How single edits and small groups of edits changed a nanobody against a Sel1 repeat protein

The target is a Sel1 repeat protein from Candidatus Methanomethylophilus sp. 1R26, and the sequence shown may be one domain of it.

Target sequence: MYNLAVMYHEGEGVPKDPQKAAEWYGKASDAGHPEAQYNLGLMLLYGNEIPADPQKALSLFEKAAKAGVQDAKDAMKLARERLSDPEQ

Starting nanobody, with each chain numbered sequentially from 1: QVQLQESGGGLVQPGGSLRLSCAASGSIGSIYLMGWYRQDPGKGRELVALIFSNGNLRYAGSVKGRFTISRDNAKNTVYLEMSSLKPEDTAVYYCNAVAFSPSRFLRSFWGQGTQVTVSS

Predicted complex (target, then binder):
């Protein structure tokens, strides 16, 4: 699940498909994969490839940070800032 | 080891211009985005501008029309052209890059920050 999501996201061996990447990250995230939680969180935080959802991004970053993904701690701060100023 | 090296900050009068540069060095991997955040004392870091690998741009509303982000993919370098500068643009400006790491998750990298001061 996770490796397939990254292949679609990066375009490795397949054309880039961010929608499919998000779907597979979602499946891996639901199965507890911390790096999938983090990557999906970033996609939802930025809202470039899929619709933004900063609240869901924050929730995913909290799970990933608890599981040891250090970058998720700073990402939580960015998500909180975006929730305070949605005009990003 | 990946490093982001910022340059171009300084003191400028209102209405003035500055150009910030940020070069990524080392084995950064496939760039997902690069951009700029800024931080006022006592506040969190706020988005200024992003440029995504697909070429999409994002600007904060407060800088739209005054700031322009661009990149040189050959040099892994991002630029911020700032014009019509106002005192409220005074902040520490941080370069940010997000890239796929060898472990195939996105890694976020930050520069040390460069001070921009706009004073009357």
């Amino acid at each position: 699940m996770y490796n397939l999501a990254v292949m679609y996201h990066e375009g490795e061996g397949v054309p880039k498909d961010p929608q499919k990447a998000a779907e597979w990250y979602g499946k891996a995230s639901d199965a507890g994969h911390p790096e999938a939680q983090y990557n999906l969180g970033l996609m939802l935080l930025y809202g470039n490839e899929i619709p933004a959802d900063p609240q869901k991004a924050l929730s995913l970053f909290e799970k990933a940070a608890k599981a040891g993904v250090q970058d998720a701690k700073d990402a939580m701060k960015l998500a909180r800032e975006r929730l305070s100023d949605p005009e990003q | 080891q990946v490093q982001l090296q910022e340059s171009g900050g300084g003191l400028v009068q209102p209405g003035g211009s500055l150009r910030l540069s940020c070069a990524a060095s080392g084995s950064i991997g496939s760039i997902y985005l690069m951009g700029w955040y800024r931080q006022d004392p006592g506040k969190g870091r706020e988005l200024v501008a992003l440029i995504f690998s697909n070429g999409n741009l994002r600007y904060a509303g407060s800088v739209k029309g005054r700031f322009t982000i661009s990149r040189d993919n050959a040099k892994n370098t991002v630029y911020l052209e700032m014009s019509s500068l106002k005192p409220e643009d005074t902040a520490v400006y941080y370069c940010n890059a997000v890239a796929f790491s060898p472990s195939r998750f996105l890694r976020s990298f930050w520069g040390q920050g460069t001070q921009v001061t706009v004073s009357s």

Every structure and every effect on binding described here came from a prediction model's scoring of the interface, and nothing was measured.

The first variant carried one edit, V98L, in CDR3. In the parent sequence, V98 made only slight contact with the target's L42 and Y46. The edit kept the residue greasy and made it a little larger. It was predicted to bind worse than the parent. L98 did reach L42 and Y46 more fully, and the backbone of L106 gained a hydrogen bond to the target's Y38. In exchange, S30 lost its hydrogen bond to E10, Y32 lost its contact with Y46, and the backbone of S108 lost its hydrogen bond to D71. The likely reading is that the extra greasy contact did not pay for what was lost around it. The parent stayed as it was.

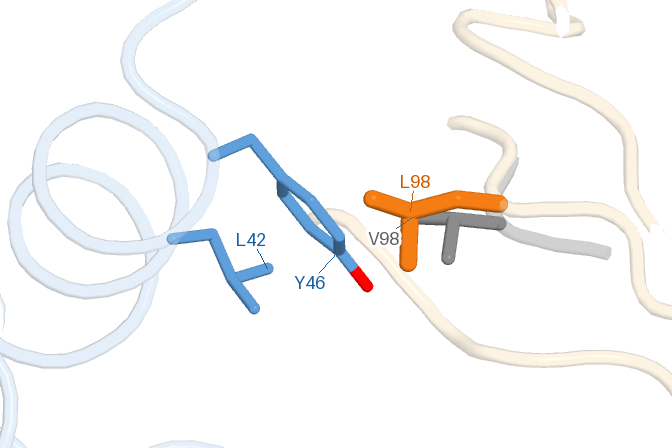
Close-up of V98L, with the old side chain in gray, the new one in orange and the target's L42 and Y46 in blue. Only one of the repeated predictions is pictured each time, with dashes for its possible hydrogen bonds; only those that persist from model to model count as bonds in the text.

The second variant changed the same position in the same parent, this time with V98W. The small side chain that lightly touched L42 and Y46 gave way to the largest one available. A large predicted loss followed. The model could not place the new variant on the target with any certainty, so there were no contacts to compare. Tryptophan's bulk was probably too much for this spot, though that is an inference from size alone. V98 remained.

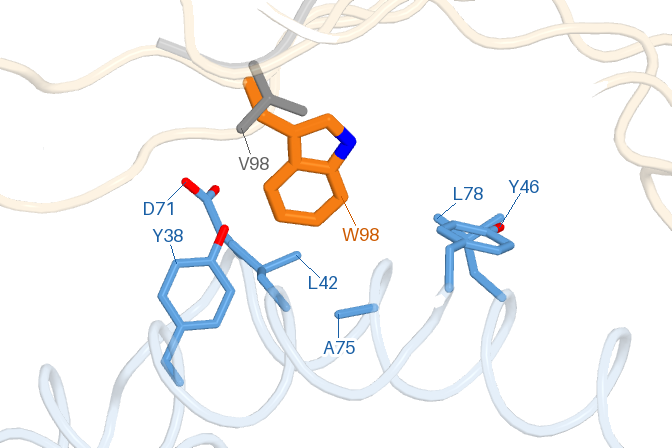
Close-up of V98W, with the target's Y38, L42, Y46, D71, A75 and L78 drawn.

Next came two edits together, Y59W in CDR2 and F105L in CDR3. Y59 had no steady contact with the target. F105 lay against the target's E35 and Y38, and its backbone formed a hydrogen bond to Y2. The pair was predicted to bind more weakly than the parent. W59 still found no steady contact. L105 kept E35 and Y38 and added V69, but the backbone bond to Y2 was gone, even as the backbones of R104 and L106 gained bonds to N39 and Y38. Losing an aromatic ring at 105 may have mattered, but with two edits made at once, the loss can't be pinned on either. Neither was carried forward.

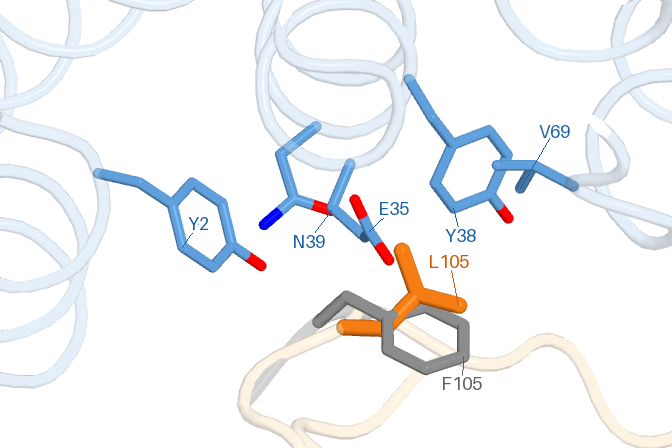
Close-up of F105L, with the target's Y2, E35, Y38, N39 and V69 drawn.

The fourth variant held a single edit, L106G, also in CDR3. L106 rested against N39 and L42 of the target, and its backbone formed a hydrogen bond to N39. The edit removed the whole side chain. It was predicted to diminish binding greatly, and the model gave no trustworthy placement for the variant. Glycine has nothing with which to fill the greasy contact at L42, which is the simplest likely reason. The parent kept its leucine.

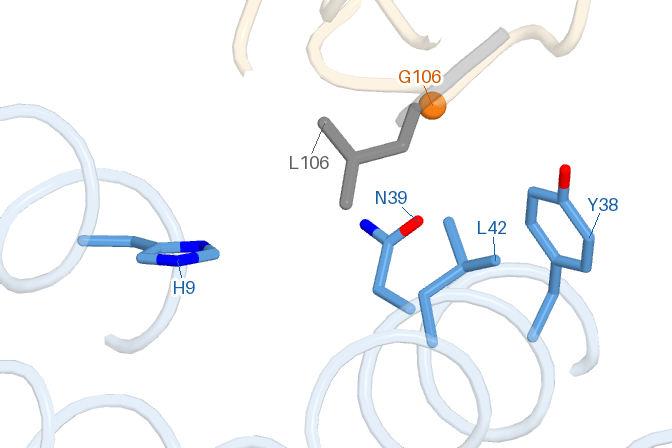
Close-up of L106G, with the target's H9, Y38, N39 and L42 drawn.

Two CDR3 edits came next, F100I and R104I. F100 touched V6, H9 and E10 on the target. R104 touched V6, formed a salt bridge with E12, and had a backbone hydrogen bond to Y2. Together the edits were expected to hurt binding. I100 kept only E10, while I104 kept V6 and the backbone bond to Y2 but, having no charge, lost the salt bridge. S30 also lost its contacts with E10, and Y32 lost H9. The flat aromatic ring at 100 was probably a better match for this patch than a branched aliphatic chain, but the two edits could not be separated. The parent was still the starting sequence.

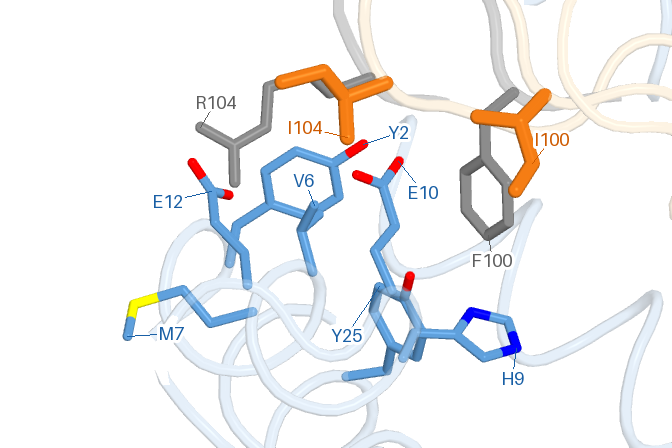
Close-up of F100I and R104I, with the target's Y2, V6, M7, H9, E10, E12 and Y25 drawn.

The sixth variant returned to position 98 with V98Y, which put a large ring with a hydroxyl where valine had only lightly met L42 and Y46. The prediction was a loss. This was not for lack of new contacts: Y98 lay against L42 and Y46 and formed a hydrogen bond to Y46, Y37 gained a bond to Y46 as well, and F105 reached D71. But Y32 lost Y46, W110 lost L78, and the backbone of S108 lost its bond to D71. As with the leucine, a larger side chain here seems to have gained locally and cost its neighbors. Valine stayed.

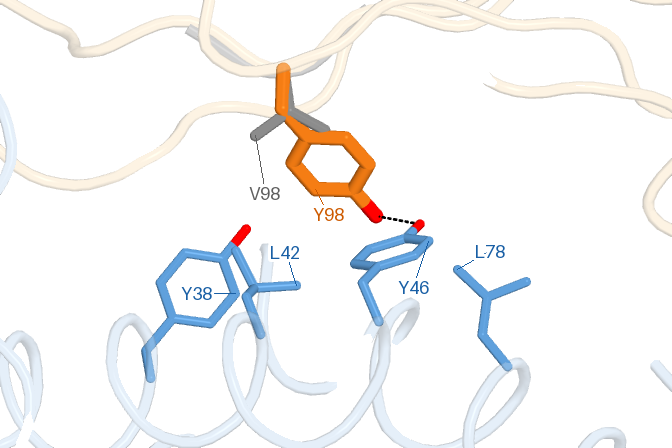
Close-up of V98Y, with the target's Y38, L42, Y46 and L78 drawn.

Then three CDR3 edits were made at once: R104G, F105Y and S108N. R104 had the salt bridge with E12, the contact with V6 and the backbone bond to Y2. F105 had E35, Y38 and its own backbone bond to Y2. S108 had a backbone bond to D71. This variant was predicted to bind better than the parent. G104 gave up the salt bridge and now had a backbone hydrogen bond to N39. Y105 kept everything F105 had and added a hydrogen bond to D71, while N108 made only slight contact with Y38, Y46 and D71. S30 lost E10. The clearest likely contribution is the tyrosine hydroxyl, a polar group beside an acidic residue, but the credit belongs to the three edits jointly. All three were carried forward, so the parent sequence now had G104, Y105 and N108.

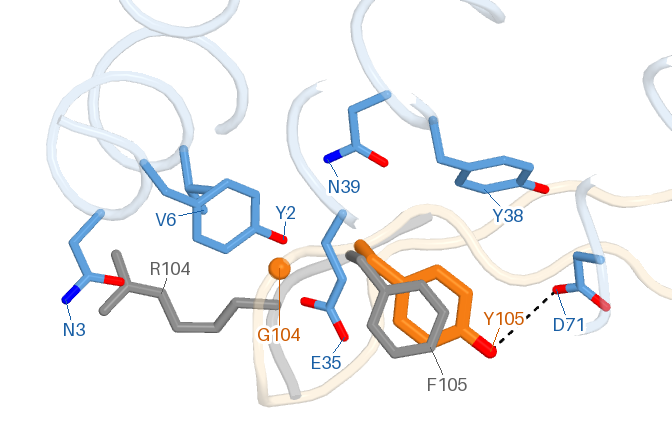
Close-up of R104G and F105Y, with the target's Y2, N3, V6, E35, Y38, N39 and D71 drawn.

On that new parent, the next variant combined G104Q with L106G. G104 contributed its backbone bond to N39. L106 lay against N39 and L42, with backbone bonds to Y38 and N39. The combination brought a large predicted loss. The whole nanobody shifted on the target. Q104 had no steady contact, G106 only grazed D71, Y32 lost H9 and E49, and F100 lost E10. A few contacts appeared elsewhere, such as S30 to E10 and N54 to N48. Loss of the leucine side chain is a likely part of the cause, since the same edit was costly by itself earlier, but the share due to Q104 is unknown. The parent did not change.

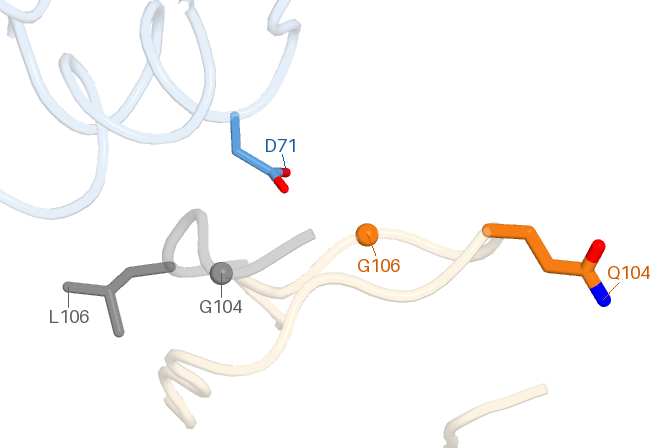
Close-up of G104Q and L106G, with the old binder laid onto the new pose and the target's D71 drawn.

The ninth variant was a gentle one, F100Y, which added a hydroxyl to the ring that sat against H9 and E10. Predicted binding was essentially unchanged. Y100 touched the same two residues, H9 and E10, and no new hydrogen bond appeared. The ring was probably doing the work, with the hydroxyl neither helping nor hurting. With no gain, F100 was kept.

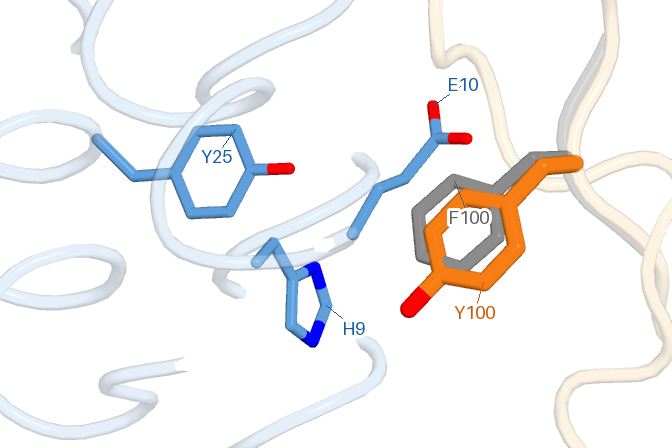
Close-up of F100Y, with the target's H9, E10 and Y25 drawn.

Position 100 changed again in the next variant, F100N, alongside G104V. As before, F100 lay against H9 and E10, and G104 had its backbone bond to N39. This pair was predicted to bind far more weakly. N100 formed a hydrogen bond to E10 but no longer covered H9, and the backbone bond of V104 went to Y2 instead of N39. Y32 lost H9, and the backbones of S103 and Y105 lost their bonds to Y2. One polar bond was probably a poor trade for an aromatic ring, although the valine may have done as much of the damage. Both edits were dropped.

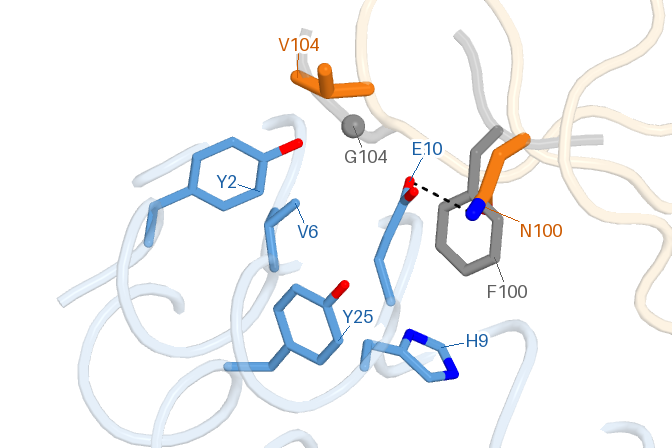
Close-up of F100N and G104V, with the target's V6, Y2, H9, E10 and Y25 drawn.

The talk now moves to CDR2 and the edit N54L. N54 made only slight contact with the target's N48. The variant was predicted to bind worse than the parent. L54 lay against K16, and nearby N56 lost its hydrogen bond to N48. A greasy side chain next to a charged lysine is likely a weak exchange for polar contact with an asparagine. N54 stayed in the parent.

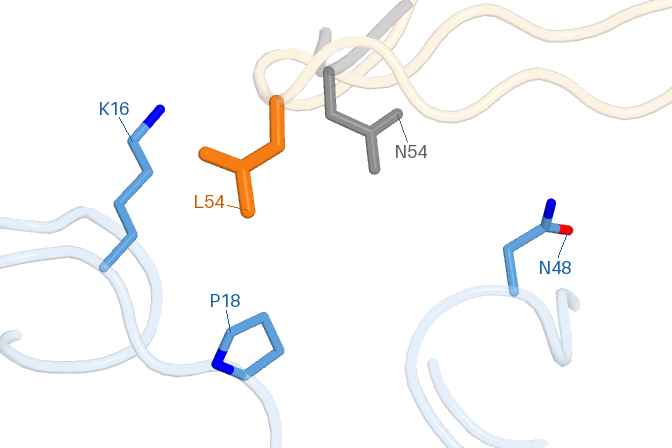
Close-up of N54L, with the target's K16, P18 and N48 drawn.

Still in CDR2, the following variant joined F52Q and R58S. F52 lay against Y46 and N48. R58 formed a hydrogen bond to the backbone of Y46, though it also sat near R82, which has the same charge. The two edits were predicted to hurt binding badly. Q52 formed a hydrogen bond to N48 but lost Y46, S58 had no steady contact, and N56 lost its bond to N48. New bonds from the backbone of G104 to Y2 and from N108 to Y38 did not make up for it. Losing the ring against Y46 and losing the arginine's reach are both plausible causes, and this variant can't tell them apart. The parent kept F52 and R58.

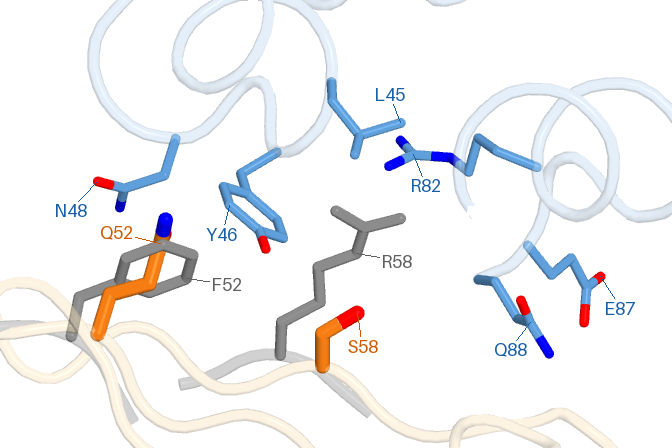
Close-up of F52Q and R58S, with the target's L45, Y46, N48, R82, E87 and Q88 drawn.

Back in CDR3, V98L appeared again, now on the newer parent and together with A99L. V98 still only brushed L42 and Y46, and A99 had no steady contact. This time the model predicted a gain. L98 settled against L42 and Y46, while L99 still touched nothing steadily. Y37 gained a hydrogen bond to Y46, and N108 gained contact with D71 and a hydrogen bond to D74. Y32 lost Y46. The better greasy contact from L98 probably helped, but V98L alone had been predicted to hurt in the starting sequence, so either L99 or the changed surroundings could have made the difference. Both leucines joined the parent sequence.

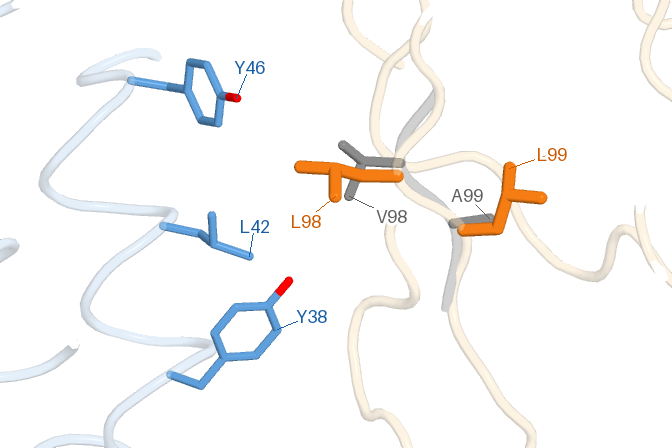
Close-up of V98L and A99L, with the target's Y38, L42 and Y46 drawn.

The next variant paired F52Y in CDR2 with S103M in CDR3. F52 touched Y46 and N48, and S103 had a backbone hydrogen bond to Y2. The result was a large predicted loss. At the edited positions themselves, the listed contacts were the same as before: Y52 still met Y46 and N48, and M103 kept its backbone bond to Y2. The losses were elsewhere, where Y37 lost its bond to Y46 and N108 lost both its contact with D71 and its bond to D74. The contacts do not show why such mild-looking edits cost so much, or which one did it. Neither was kept.

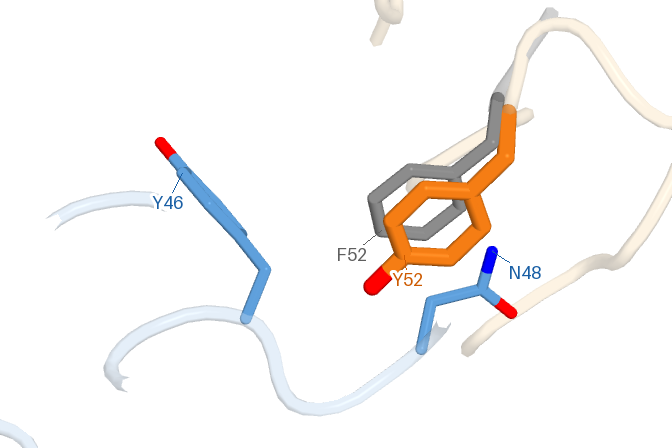
Close-up of F52Y, with the target's Y46 and N48 drawn.

Then came G104R, which put back the arginine of the starting sequence at a position where glycine now offered only a backbone bond to N39. This was predicted to bind far worse than the parent. R104 regained its salt bridge with E12, its contact with V6 and its backbone bond to Y2, and R107 gained a salt bridge with D71. Against that, Y37 lost its bond to Y46, the backbone of S103 lost its bond to Y2, and Y105 lost contact with V69. The long charged side chain likely disturbed the arrangement its neighbors had reached, and a new charge pair did not cover the cost. G104 remained.

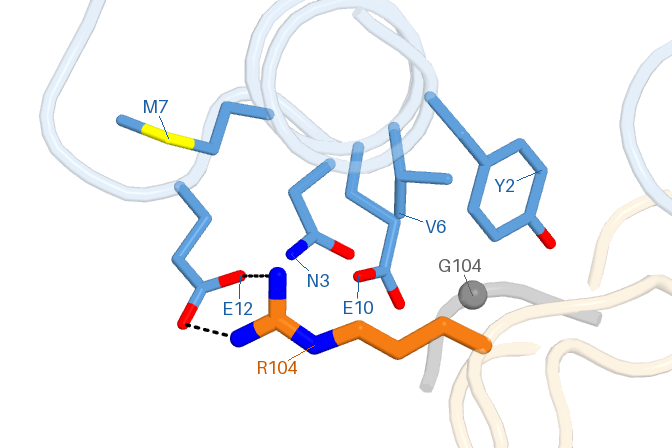
Close-up of G104R, with the target's Y2, N3, V6, M7, E10 and E12 drawn.

In CDR1, the edit was L33S. L33 sat against the target's Y46. The variant was expected to bind more weakly than the parent. S33 had no steady contact, and N108 lost its bonds to D71 and D74. R58 gained a bond to the backbone of Q88, but the nanobody's E46 came near the target's D85, which has the same negative charge. Swapping a greasy side chain for a small polar one probably left Y46 poorly covered. The parent kept L33.

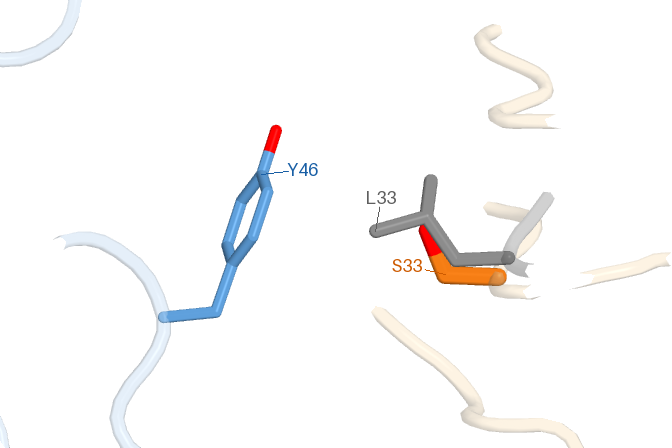
Close-up of L33S, with the target's Y46 drawn.

The following variant changed S53G in CDR2. S53 made only a slight contact with the target's K16. Removing its side chain was predicted to boost binding. G53 had no steady contact, and no other contact was recorded as changing, so the contacts do not explain the gain. G53 was added to the parent sequence.

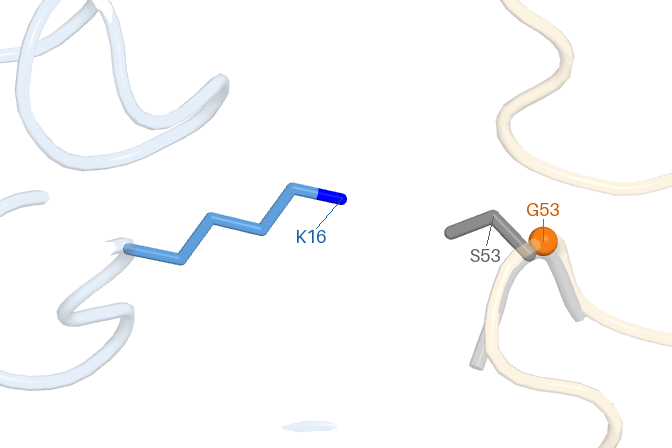
Close-up of S53G, with the target's K16 drawn.

The last variant tested G104R once more, now on the parent that carried G53. G104 still had its backbone bond to N39. Again the predicted loss was large. R104 touched Y2 and V6, formed the salt bridge with E12 and had a backbone bond to Y2. Meanwhile Y37 lost its bond to Y46, the backbone of S103 lost its bond to Y2, and Y105 lost its hydrogen bond to D71. As before, the charge pair likely cost more in neighboring contacts than it returned.

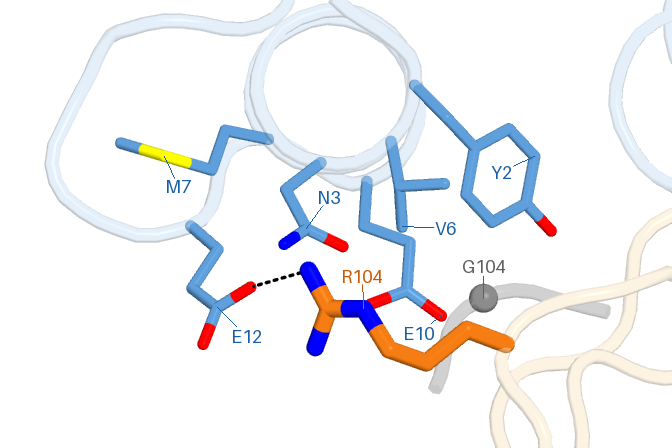
Close-up of G104R, with the target's Y2, N3, V6, M7, E10 and E12 drawn.

That left the parent with G53 as the best design overall. It differed from the start by S53G, V98L, A99L, R104G, F105Y and S108N, and its predicted gain over the start was large.

Final nanobody: QVQLQESGGGLVQPGGSLRLSCAASGSIGSIYLMGWYRQDPGKGRELVALIFGNGNLRYAGSVKGRFTISRDNAKNTVYLEMSSLKPEDTAVYYCNALLFSPSGYLRNFWGQGTQVTVSS

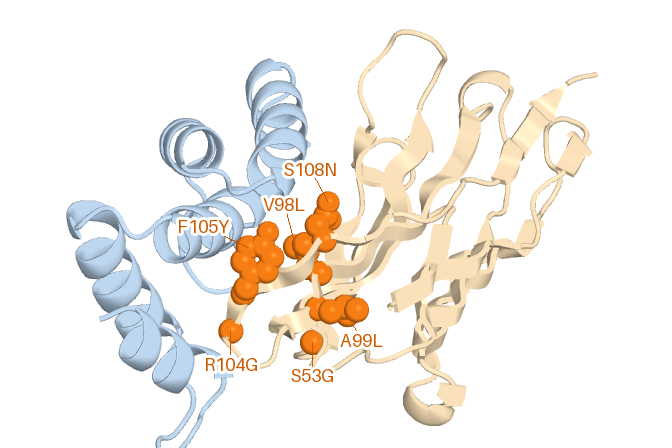
The whole final complex, with the target in pale blue, the binder in pale orange and the side chains that differ from the start as orange spheres.

What, then, did the predictions favor against this target? The center of the interface was CDR3. At 106 they favored leucine, set against N39 and L42; glycine there was costly even as a lone edit. At 104 they favored glycine, since arginine alone was costly twice in the later parents despite its salt bridge with E12. At 105 an aromatic side chain looked best, and tyrosine could also bond to D71, though every edit there came with others. At 108 asparagine could reach D71 and D74, again with shared credit. Position 100 wanted a ring against H9 and E10, and phenylalanine and tyrosine did equally well; isoleucine and asparagine fared worse, but only in pairs.

Position 98 called for care. Leucine helped only alongside L99 in a later parent, and tyrosine and especially tryptophan were predicted to hurt in the starting one. Around the target's Y46, the predictions favored a greasy L33, and probably F52 and R58 as well, although those last two were never changed alone. At the edge of CDR2, they favored N54 over leucine, and glycine at 53 for reasons the contacts leave open. The things to avoid were bare glycine where a greasy contact is needed, oversized rings at 98, and a new charge pair bought at the expense of the contacts around it.